Reading mutations in a minibinder against dihydroneopterin aldolase

Target sequence: MDTIFVTDLRIEAVVGIWDWERALPQTVSIDLALAGDIRSAAAADRIDATFDYRAISKRVDAYVRASKFQLIETMAEKVAELIREEFAVPWVKVSVHKPWAVRGAQDVGITIERGER

Starting binder sequence: NKKLKKARKAAENLLKYLEKQEGDSEIKPSKEVESYLDVFYEVFGIDFNLKGKPKREGKRIAKYVLKKVDKLQ

Computed backbone of the complex, before any changes:
């Protein structure tokens, strides 16, 4: 199956367990990969024959921005669930990055895959 | 308290540092910023990291520290 992707979707959200994390929104970065067969859309050259990655990204942005999850694991799980259920996407890979979480590390994050390719 | 005065000064200097940066660019690594973050860790045990954050988020962290100092005095 082919993959449509959105990378580095930056969203201000409250995430984490520490008092300062609960008080201050931080920018997280989200990557999305959506499995689909692009051959129909390409043959028809029509936007309604492919995944609406604009609508998906807009929905994810609004959801995450309003969220207050403690764990990025929970954020990733809920974003994957939202995409699969609301947009009927058969398979999604979600990465949530919190690069500021550990001062000595370049990045901290979680990647999950949900559904069937 | 001497530690709290040190933290207040570091937060004020961080705000000054960020105000001198034009635009809303990401915060670049610097010895000055690292020294302010070290003070926050020394005084409060909070290990902030500003690398790559937008300037506005750095300002929010500095203001958070100032508020925390005010509550403890």
């Amino acid at each position: 199956m082919d993959t449509i992707f959105v990378t580095d979707l930056r969203i201000e959200a409250v995430v984490g367990i520490w008092d300062w994390e609960r008080a201050l929104p931080q920018t997280v970065s989200i990557d999305l990969a959506l499995a689909g067969d692009i051959r129909s859309a390409a043959a028809a050259d029509r936007i309604d024959a492919t995944f609406d990655y604009r609508a998906i990204s807009k929905r994810v942005d609004a959801y995450v921005r309003a969220s207050k999850f403690q764990l990025i694991e929970t954020m990733a799980e809920k974003v994957a669930e939202l995409i699969r259920e609301e947009f009927a996407v058969p398979w999604v890979k979600v990465s949530v990055h919190k690069p500021w979480a550990v001062r000595g590390a370049q990045d901290v994050g979680i990647t999950i895959e949900r559904g069937e390719r | 308290n001497k530690k709290l005065k040190k933290a207040r000064k570091a937060a004020e200097n961080l705000l000054k540092y960020l105000e001198k940066q034009e635009g809303d660019s990401e915060i670049k690594p610097s010895k000055e910023v690292e020294s302010y973050l070290d003070v926050f860790y020394e005084v409060f045990g909070i290990d902030f990291n500003l690398k790559g954050k937008p300037k506005r988020e750095g300002k929010r962290i500095a203001k958070y520290v100032l508020k925390k100092v005010d509550k403890l005095q």

The target is 7,8-dihydroneopterin aldolase, a folate biosynthesis enzyme from Gammaproteobacteria, and the binder has 73 residues. The target site spans Arg10 and Glu12 on a strand, a partly helical stretch from Trp18 to Thr27, and a strand and loop from Lys98 to Arg103. Every structure here, and every gain, loss or tie, is a computational estimate rather than a measurement.

Mutations are always in the binder. Each mutant is built on, and compared with, the best design so far, called the baseline.

Q: The starting binder has no reliably modelled pose, so its contacts are unknown. What happens with asparagine in place of Arg60 and isoleucine in place of Tyr64, both in helix 3?

A: Predicted binding is reduced. The mutant's placement is also uncertain, so no contacts explain the loss.

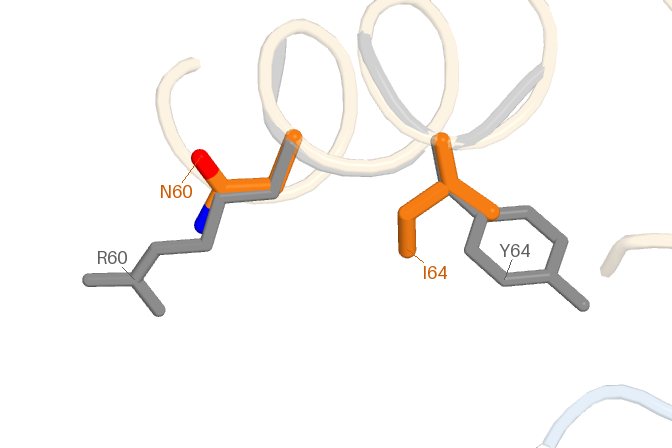
Asn60 and Ile64 (new side chains orange, old gray), with the old binder laid onto the new pose and no target residue (otherwise blue) near enough to draw. Here and below, any dashes link polar atoms that lie close in one sampled model; a bond that most other predictions lack is treated as absent in the text.

Q: What about glutamine in place of Ile46, in the loop between helices 2 and 3?

A: The mutant underperforms in silico. Neither version docks convincingly, leaving the cause open.

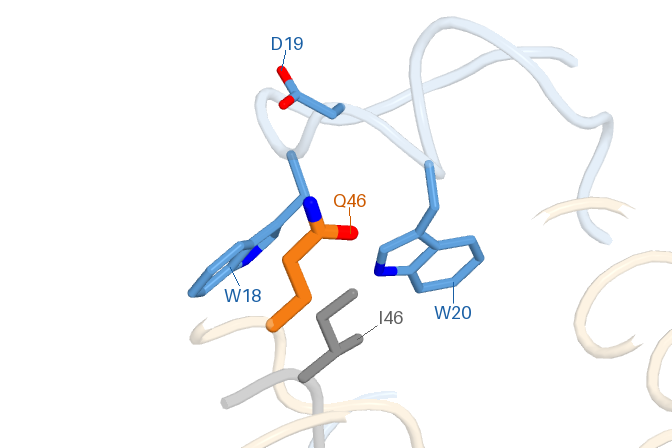
Glutamine replacing Ile46, with target Trp18, Asp19 and Trp20.

Q: What does tryptophan in place of Tyr64 do on its own?

A: Predicted binding is essentially unchanged, and the baseline stays. Trp64 does settle against target Asp19, Trp20 and Leu24. Its broad ring plausibly suits that largely hydrophobic patch, without yielding a net gain here.

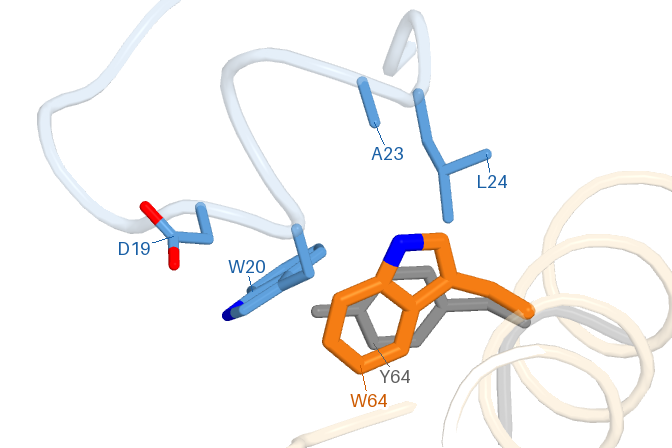
Tryptophan replacing Tyr64, with target Asp19, Trp20, Ala23 and Leu24.

Q: And alanine in place of Pro54, in helix 3?

A: The modelled interaction stays about as strong, so the mutation is not kept. Ala54 makes no lasting contact with the target, which may be why it matters little.

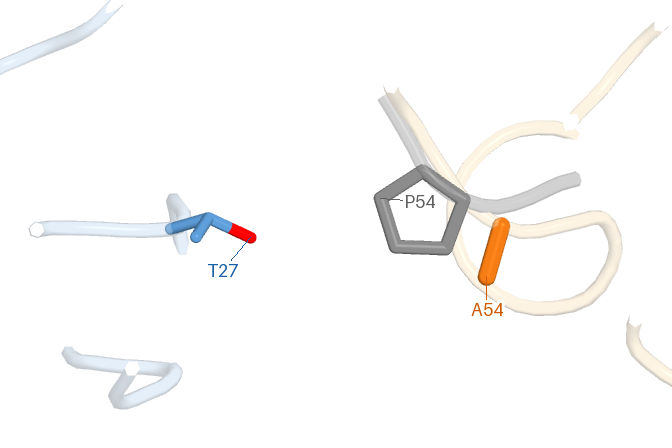
Alanine replacing Pro54, with target Thr27.

Q: Suppose we put glutamate in place of loop residue Asp47 and phenylalanine in place of Tyr64?

A: The modelled interaction gets weaker. Both changes are chemically modest, and without a trustworthy pose neither can be singled out.

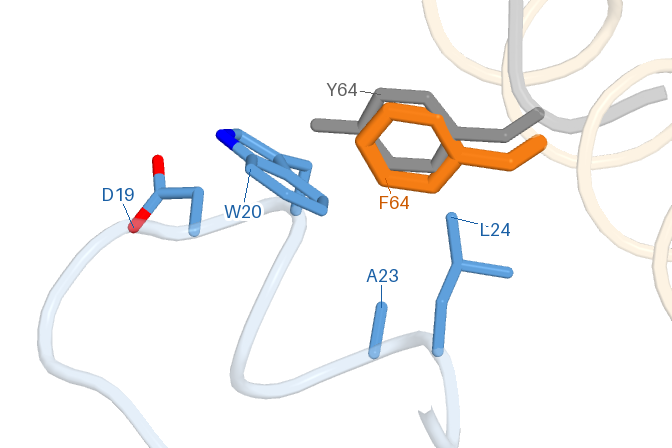
Phenylalanine replacing Tyr64, with target Asp19, Trp20, Ala23 and Leu24.

Q: What follows from glycine in place of Lys51 and arginine in place of Lys53, both in the loop, with tryptophan in place of Tyr64?

A: Predicted binding is improved, and this mutant becomes the baseline. Trp64 lies against target Trp20 and Leu24, Arg53 rests on Thr27, and Gly51 grazes Thr27, Pro99 and Trp100. Since Trp64 alone was neutral, the loop mutations probably contribute, perhaps by letting the chain fit closer to the target.

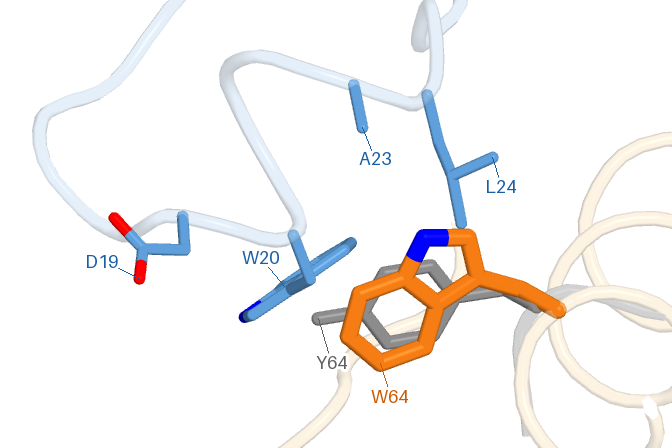
Tryptophan replacing Tyr64, with target Asp19, Trp20, Ala23 and Leu24.

Q: Pro29, in the loop before helix 2, leans on target Trp100. How does leucine in place of Pro29 fare?

A: The modelled interface deteriorates, and the pose becomes uncertain. Proline both stiffens a loop and stacks well on aromatic rings, and leucine may give up either benefit.

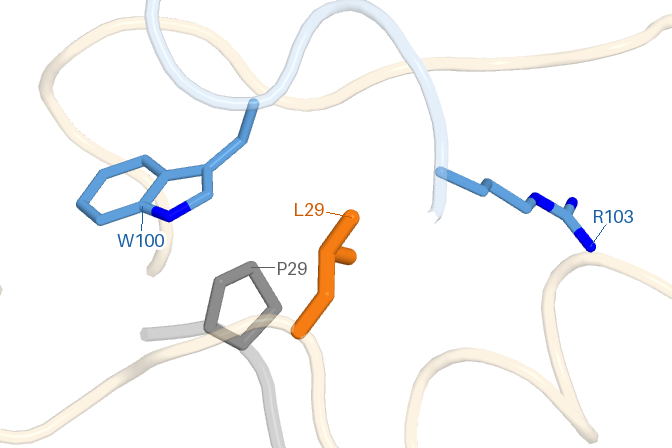
Leucine replacing Pro29, with target Trp100 and Arg103.

Q: In helix 2, Glu34 touches target Arg103 and Asp38 forms a salt bridge with it, while Arg60 pairs with target Glu12. What of isoleucine in place of Glu34, glutamate in place of Asp38 and lysine in place of Arg60?

A: Predicted binding is sharply reduced, with no dependable pose left. One charge disappears and the others change reach or shape, so disturbed ion pairing is a likely cause, though the blame cannot be divided.

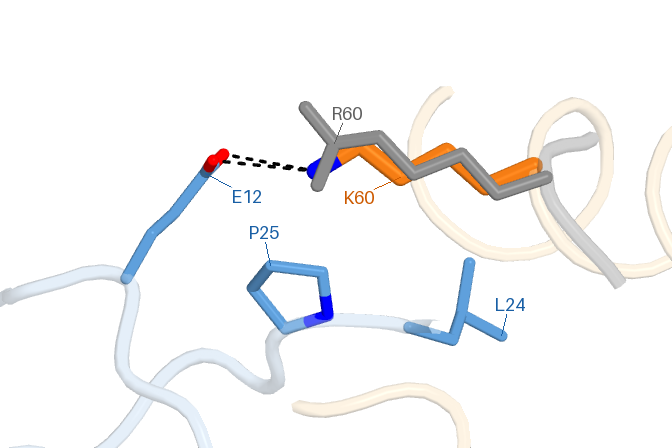
Lysine replacing Arg60, with target Glu12, Leu24 and Pro25.

Q: Loop residue Asn49 touches target Trp20 and Ala101 and hydrogen-bonds to Gln26, while Leu50 only brushes the site. What happens with leucine in place of Asn49 and tyrosine in place of Leu50?

A: This mutant underperforms in silico and cannot be placed with confidence. Leucine's side chain cannot make the hydrogen bond, and tyrosine may crowd the loop.

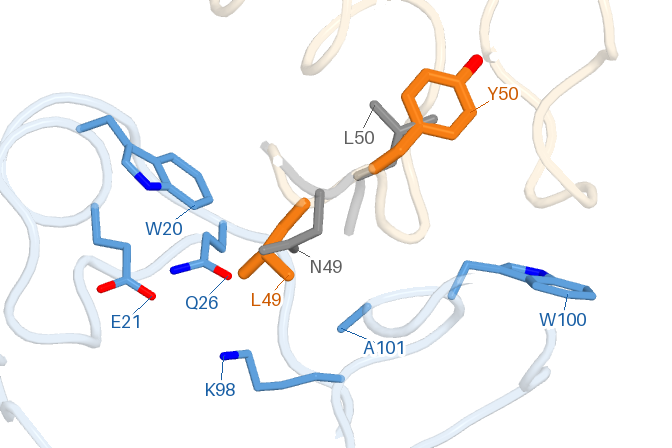
Leu49 and Tyr50, with target Trp20, Gln26, Trp100 and Ala101.

Q: Arg53 rests on target Thr27. What if we return to lysine in place of Arg53?

A: The modelled interaction gets weaker and the pose loses definition. This single reversal shows that arginine matters in this baseline. With the charge unchanged, its broad, flat guanidinium group is the likely advantage.

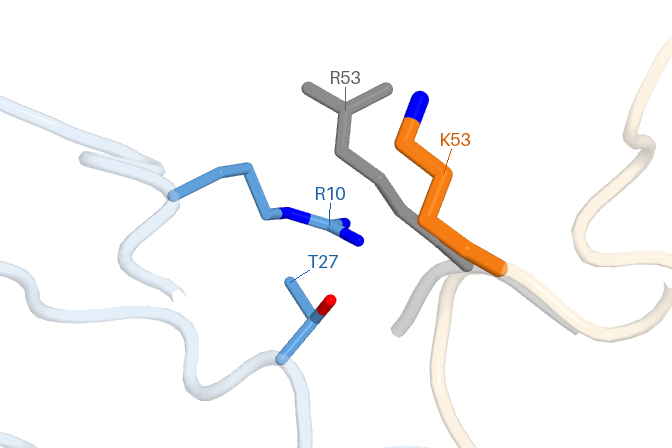
Lysine replacing Arg53, with target Arg10 and Thr27.

Q: Glu57, in helix 3, contacts target Gln26 and hydrogen-bonds to Thr27, but sits near the like-charged Glu12. Glu34 touches target Arg103, and Leu50 skims the surface. What about aspartate in place of Glu34, serine in place of Leu50 and alanine in place of Glu57?

A: Predicted binding is reduced, and no clear pose emerges. Losing Glu57's hydrogen bonds may outweigh any relief from repulsion, though the other mutations could be responsible.

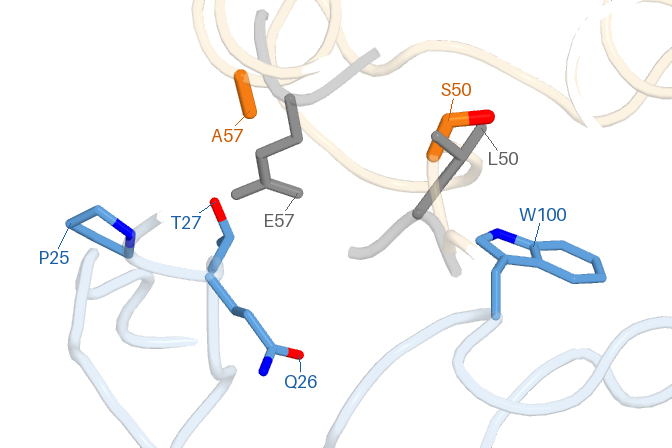
Ala57 and Ser50, with target Pro25, Gln26, Thr27 and Trp100.

Q: In the present baseline, Ile46 lies against target Trp20. What does glutamine in place of Ile46 do now?

A: The modelled interface improves greatly, giving a new baseline. Gln46 contacts target Trp18, Asp19 and Trp20, hydrogen-bonding to Asp19 and to the backbone of Asp19 and Trp20. Binder Asp47 gains contact with target Trp18 and a backbone hydrogen bond to Trp20, although Asn49 and Gly52 lose hydrogen bonds. An amide can satisfy polar groups that isoleucine cannot. The same mutation hurt the starting binder, so it probably needs a loop that is already well positioned.

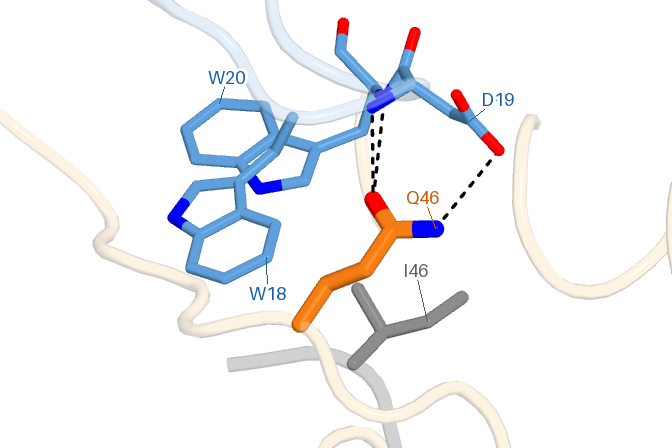
Glutamine replacing Ile46, with target Trp18, Asp19 and Trp20.

Q: In the binder's loops, Lys28 touches target Trp100, Phe48 touches Trp20, and Gly52 barely reaches Arg10 and Pro99. What comes of arginine in place of Lys28, tryptophan in place of Phe48 and valine in place of Gly52?

A: Predicted binding is reduced. Arg28 and Trp48 keep the same partners, and Val52 meets target Thr27 and Pro99. Binder Lys68 gains a salt bridge to target Asp19, but binder Glu26 loses Arg10 and Trp100, and Gln46 loses its bond to the Trp20 backbone. The added bulk may nudge the loops out of position.

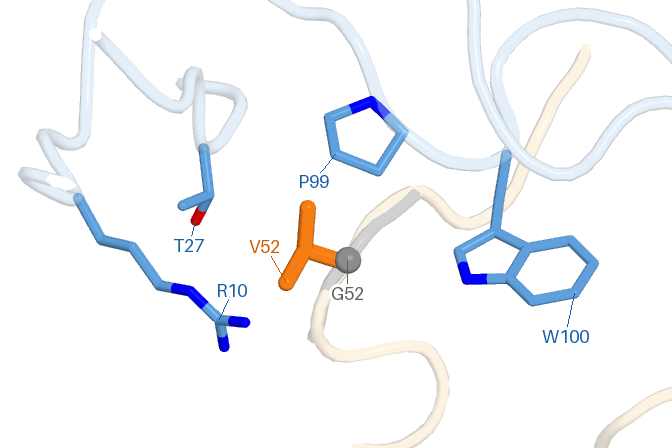
Valine replacing Gly52, with target Arg10, Thr27, Pro99 and Trp100.

Q: Loop residues Ile27 and Gly45 lightly touch target Trp100 and Trp18, respectively, while Glu57 hydrogen-bonds to Thr27. How do tyrosine in place of Ile27, aspartate in place of Gly45 and lysine in place of Glu57 fare?

A: The modelled interaction gets much weaker. Tyr27 and Asp45 remain marginal, while Lys57 leaves target Thr27, touching Trp20 and hydrogen-bonding to Gln26. Binder Pro29 loses target Trp100, and Arg56 loses its salt bridge to Glu12. The charge reversal is a plausible cause, since lysine cannot accept hydrogen bonds as glutamate does, but it is not tested alone.

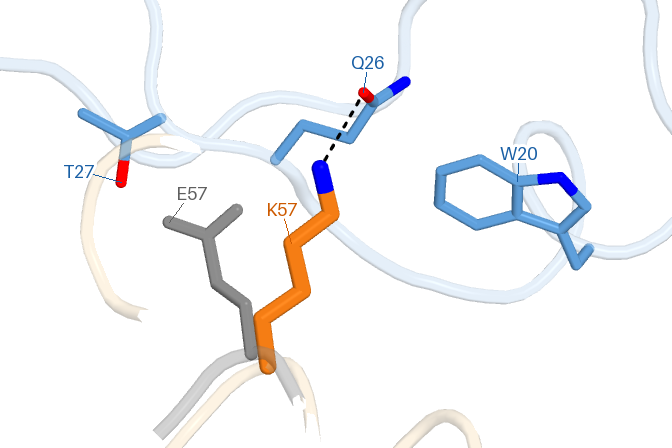
Lysine replacing Glu57, with target Trp20, Gln26 and Thr27.

Q: Glu34 touches target Arg103, Phe48 touches Trp20, and Asn49 touches Trp20 and Ala101. What about lysine in place of Glu34, tyrosine in place of Phe48 and serine in place of Asn49?

A: The mutant underperforms in silico. Tyr48 keeps target Trp20, but Lys34 disengages and Ser49 makes only glancing contacts. New salt bridges form elsewhere, yet binder Glu26 loses target Arg10 and Trp100. Lysine may be repelled by Arg103, and serine may be too short.

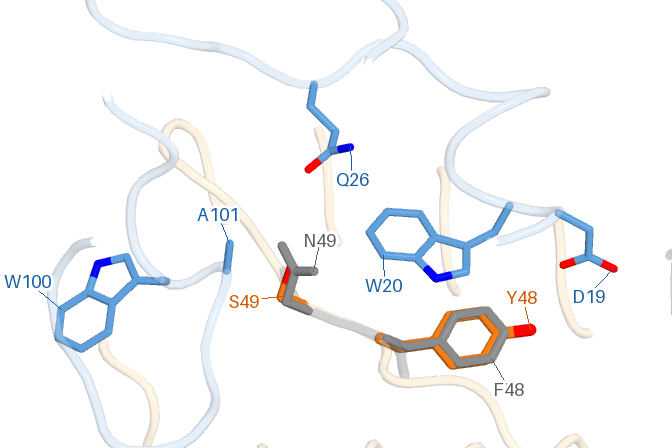
Ser49 and Tyr48, with target Asp19, Trp20, Gln26 and Ala101.

Q: Trp64 covers target Asp19, Trp20 and Leu24. What if lysine in place of Glu34 and tyrosine in place of Phe48 come with tyrosine in place of Trp64?

A: The modelled interface deteriorates. Tyr64 retains those partners, adds target Ala23 and hydrogen-bonds to Asp19, and Tyr48 stays on Trp20. However, Lys34 again disengages, and binder Glu26, Lys28 and Pro29 all leave target Trp100. Local gains apparently fail to offset losses across the site.

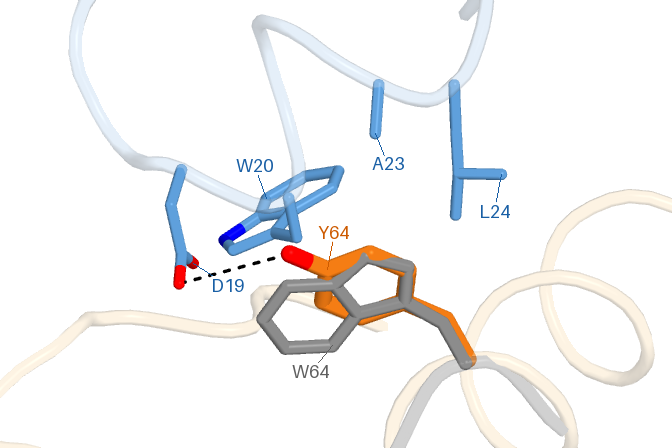
Tyrosine replacing Trp64, with target Asp19, Trp20, Ala23 and Leu24.

Q: Asp38 pairs with target Arg103, while Phe48 and Asn49 both touch Trp20. What results from glutamine in place of Asp38, alanine in place of Phe48 and tryptophan in place of Asn49?

A: Predicted binding is reduced. The pose shifts: Gln38 loses contact, Ala48 stays on target Trp20 and adds a backbone hydrogen bond to Arg103, and Trp49 lies against Trp100 and Arg103. Other binder acids pair with Arg103, but Glu26 and Lys28 lose their target contacts. The rearrangement seems to cost more than it returns.

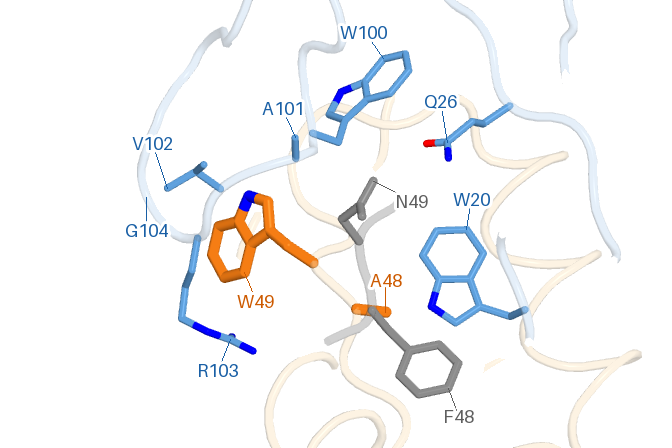
Trp49 and Ala48, with target Trp20, Gln26, Trp100 and Arg103.

Q: Lys5, in helix 1, has no stable target contact, and Asn49 touches target Trp20 and Ala101. What about glutamate in place of Lys5 and tyrosine in place of Asn49?

A: This mutant outperforms the baseline in silico and replaces it. Glu5 stays clear of the target. Tyr49 contacts target Trp20 and Ala101 and both touches and hydrogen-bonds to Glu21, Gln26 and Lys98. A ring tipped with a hydroxyl suits this mixed pocket, making Tyr49 the likelier contributor, though neither mutation is tested separately.

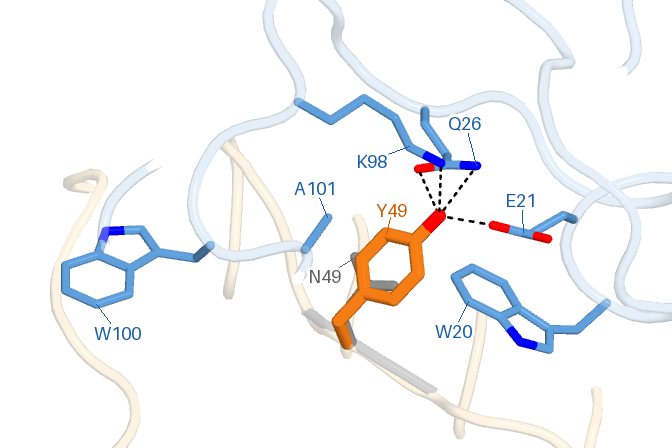
Tyrosine replacing Asn49, with target Trp20, Glu21, Gln26, Lys98 and Ala101.

That mutant is the best design overall, carrying Glu5, Gln46, Tyr49, Gly51, Arg53 and Trp64. Its predicted binding is greatly improved over the start, and its interface is confidently modelled.

Final binder sequence: NKKLEKARKAAENLLKYLEKQEGDSEIKPSKEVESYLDVFYEVFGQDFYLGGRPKREGKRIAKWVLKKVDKLQ

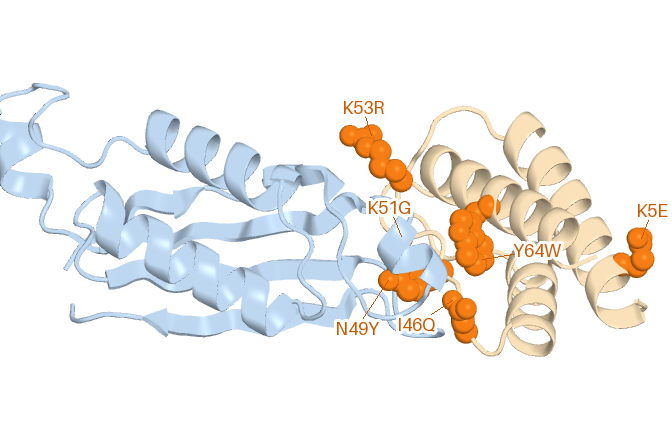
The final complex, with the target pale blue, the binder pale orange and side chains that differ from the start as orange spheres.

What does this target want from a binder? The predictions favor surrounding target Trp20 with hydrophobic side chains, here Phe48, Tyr49, Ile61 and Trp64. They also favor polar groups alongside that packing: an amide at binder position 46 for target Asp19 and the nearby backbone, and a hydroxyl-bearing ring at 49 for Glu21, Gln26 and Lys98. At target Thr27, they favor arginine at binder position 53 and a hydrogen-bond acceptor such as Glu57.

Around this center, the preferred models match charges, with binder Glu26 facing target Arg10, Arg56 and Arg60 facing Glu12, and Glu34 and Asp38 facing Arg103. Binder Glu26, Lys28 and Pro29 cover target Trp100.

The predictions disfavor leucine at 29 and lysine at 53. Less certainly, because these changes came in groups, they disfavor positive charge at 34 or 57, bulk at 52, and leucine, serine or tryptophan at 49. Above all, they weigh against new contacts that come at the cost of the hold on target Trp100 and Arg10.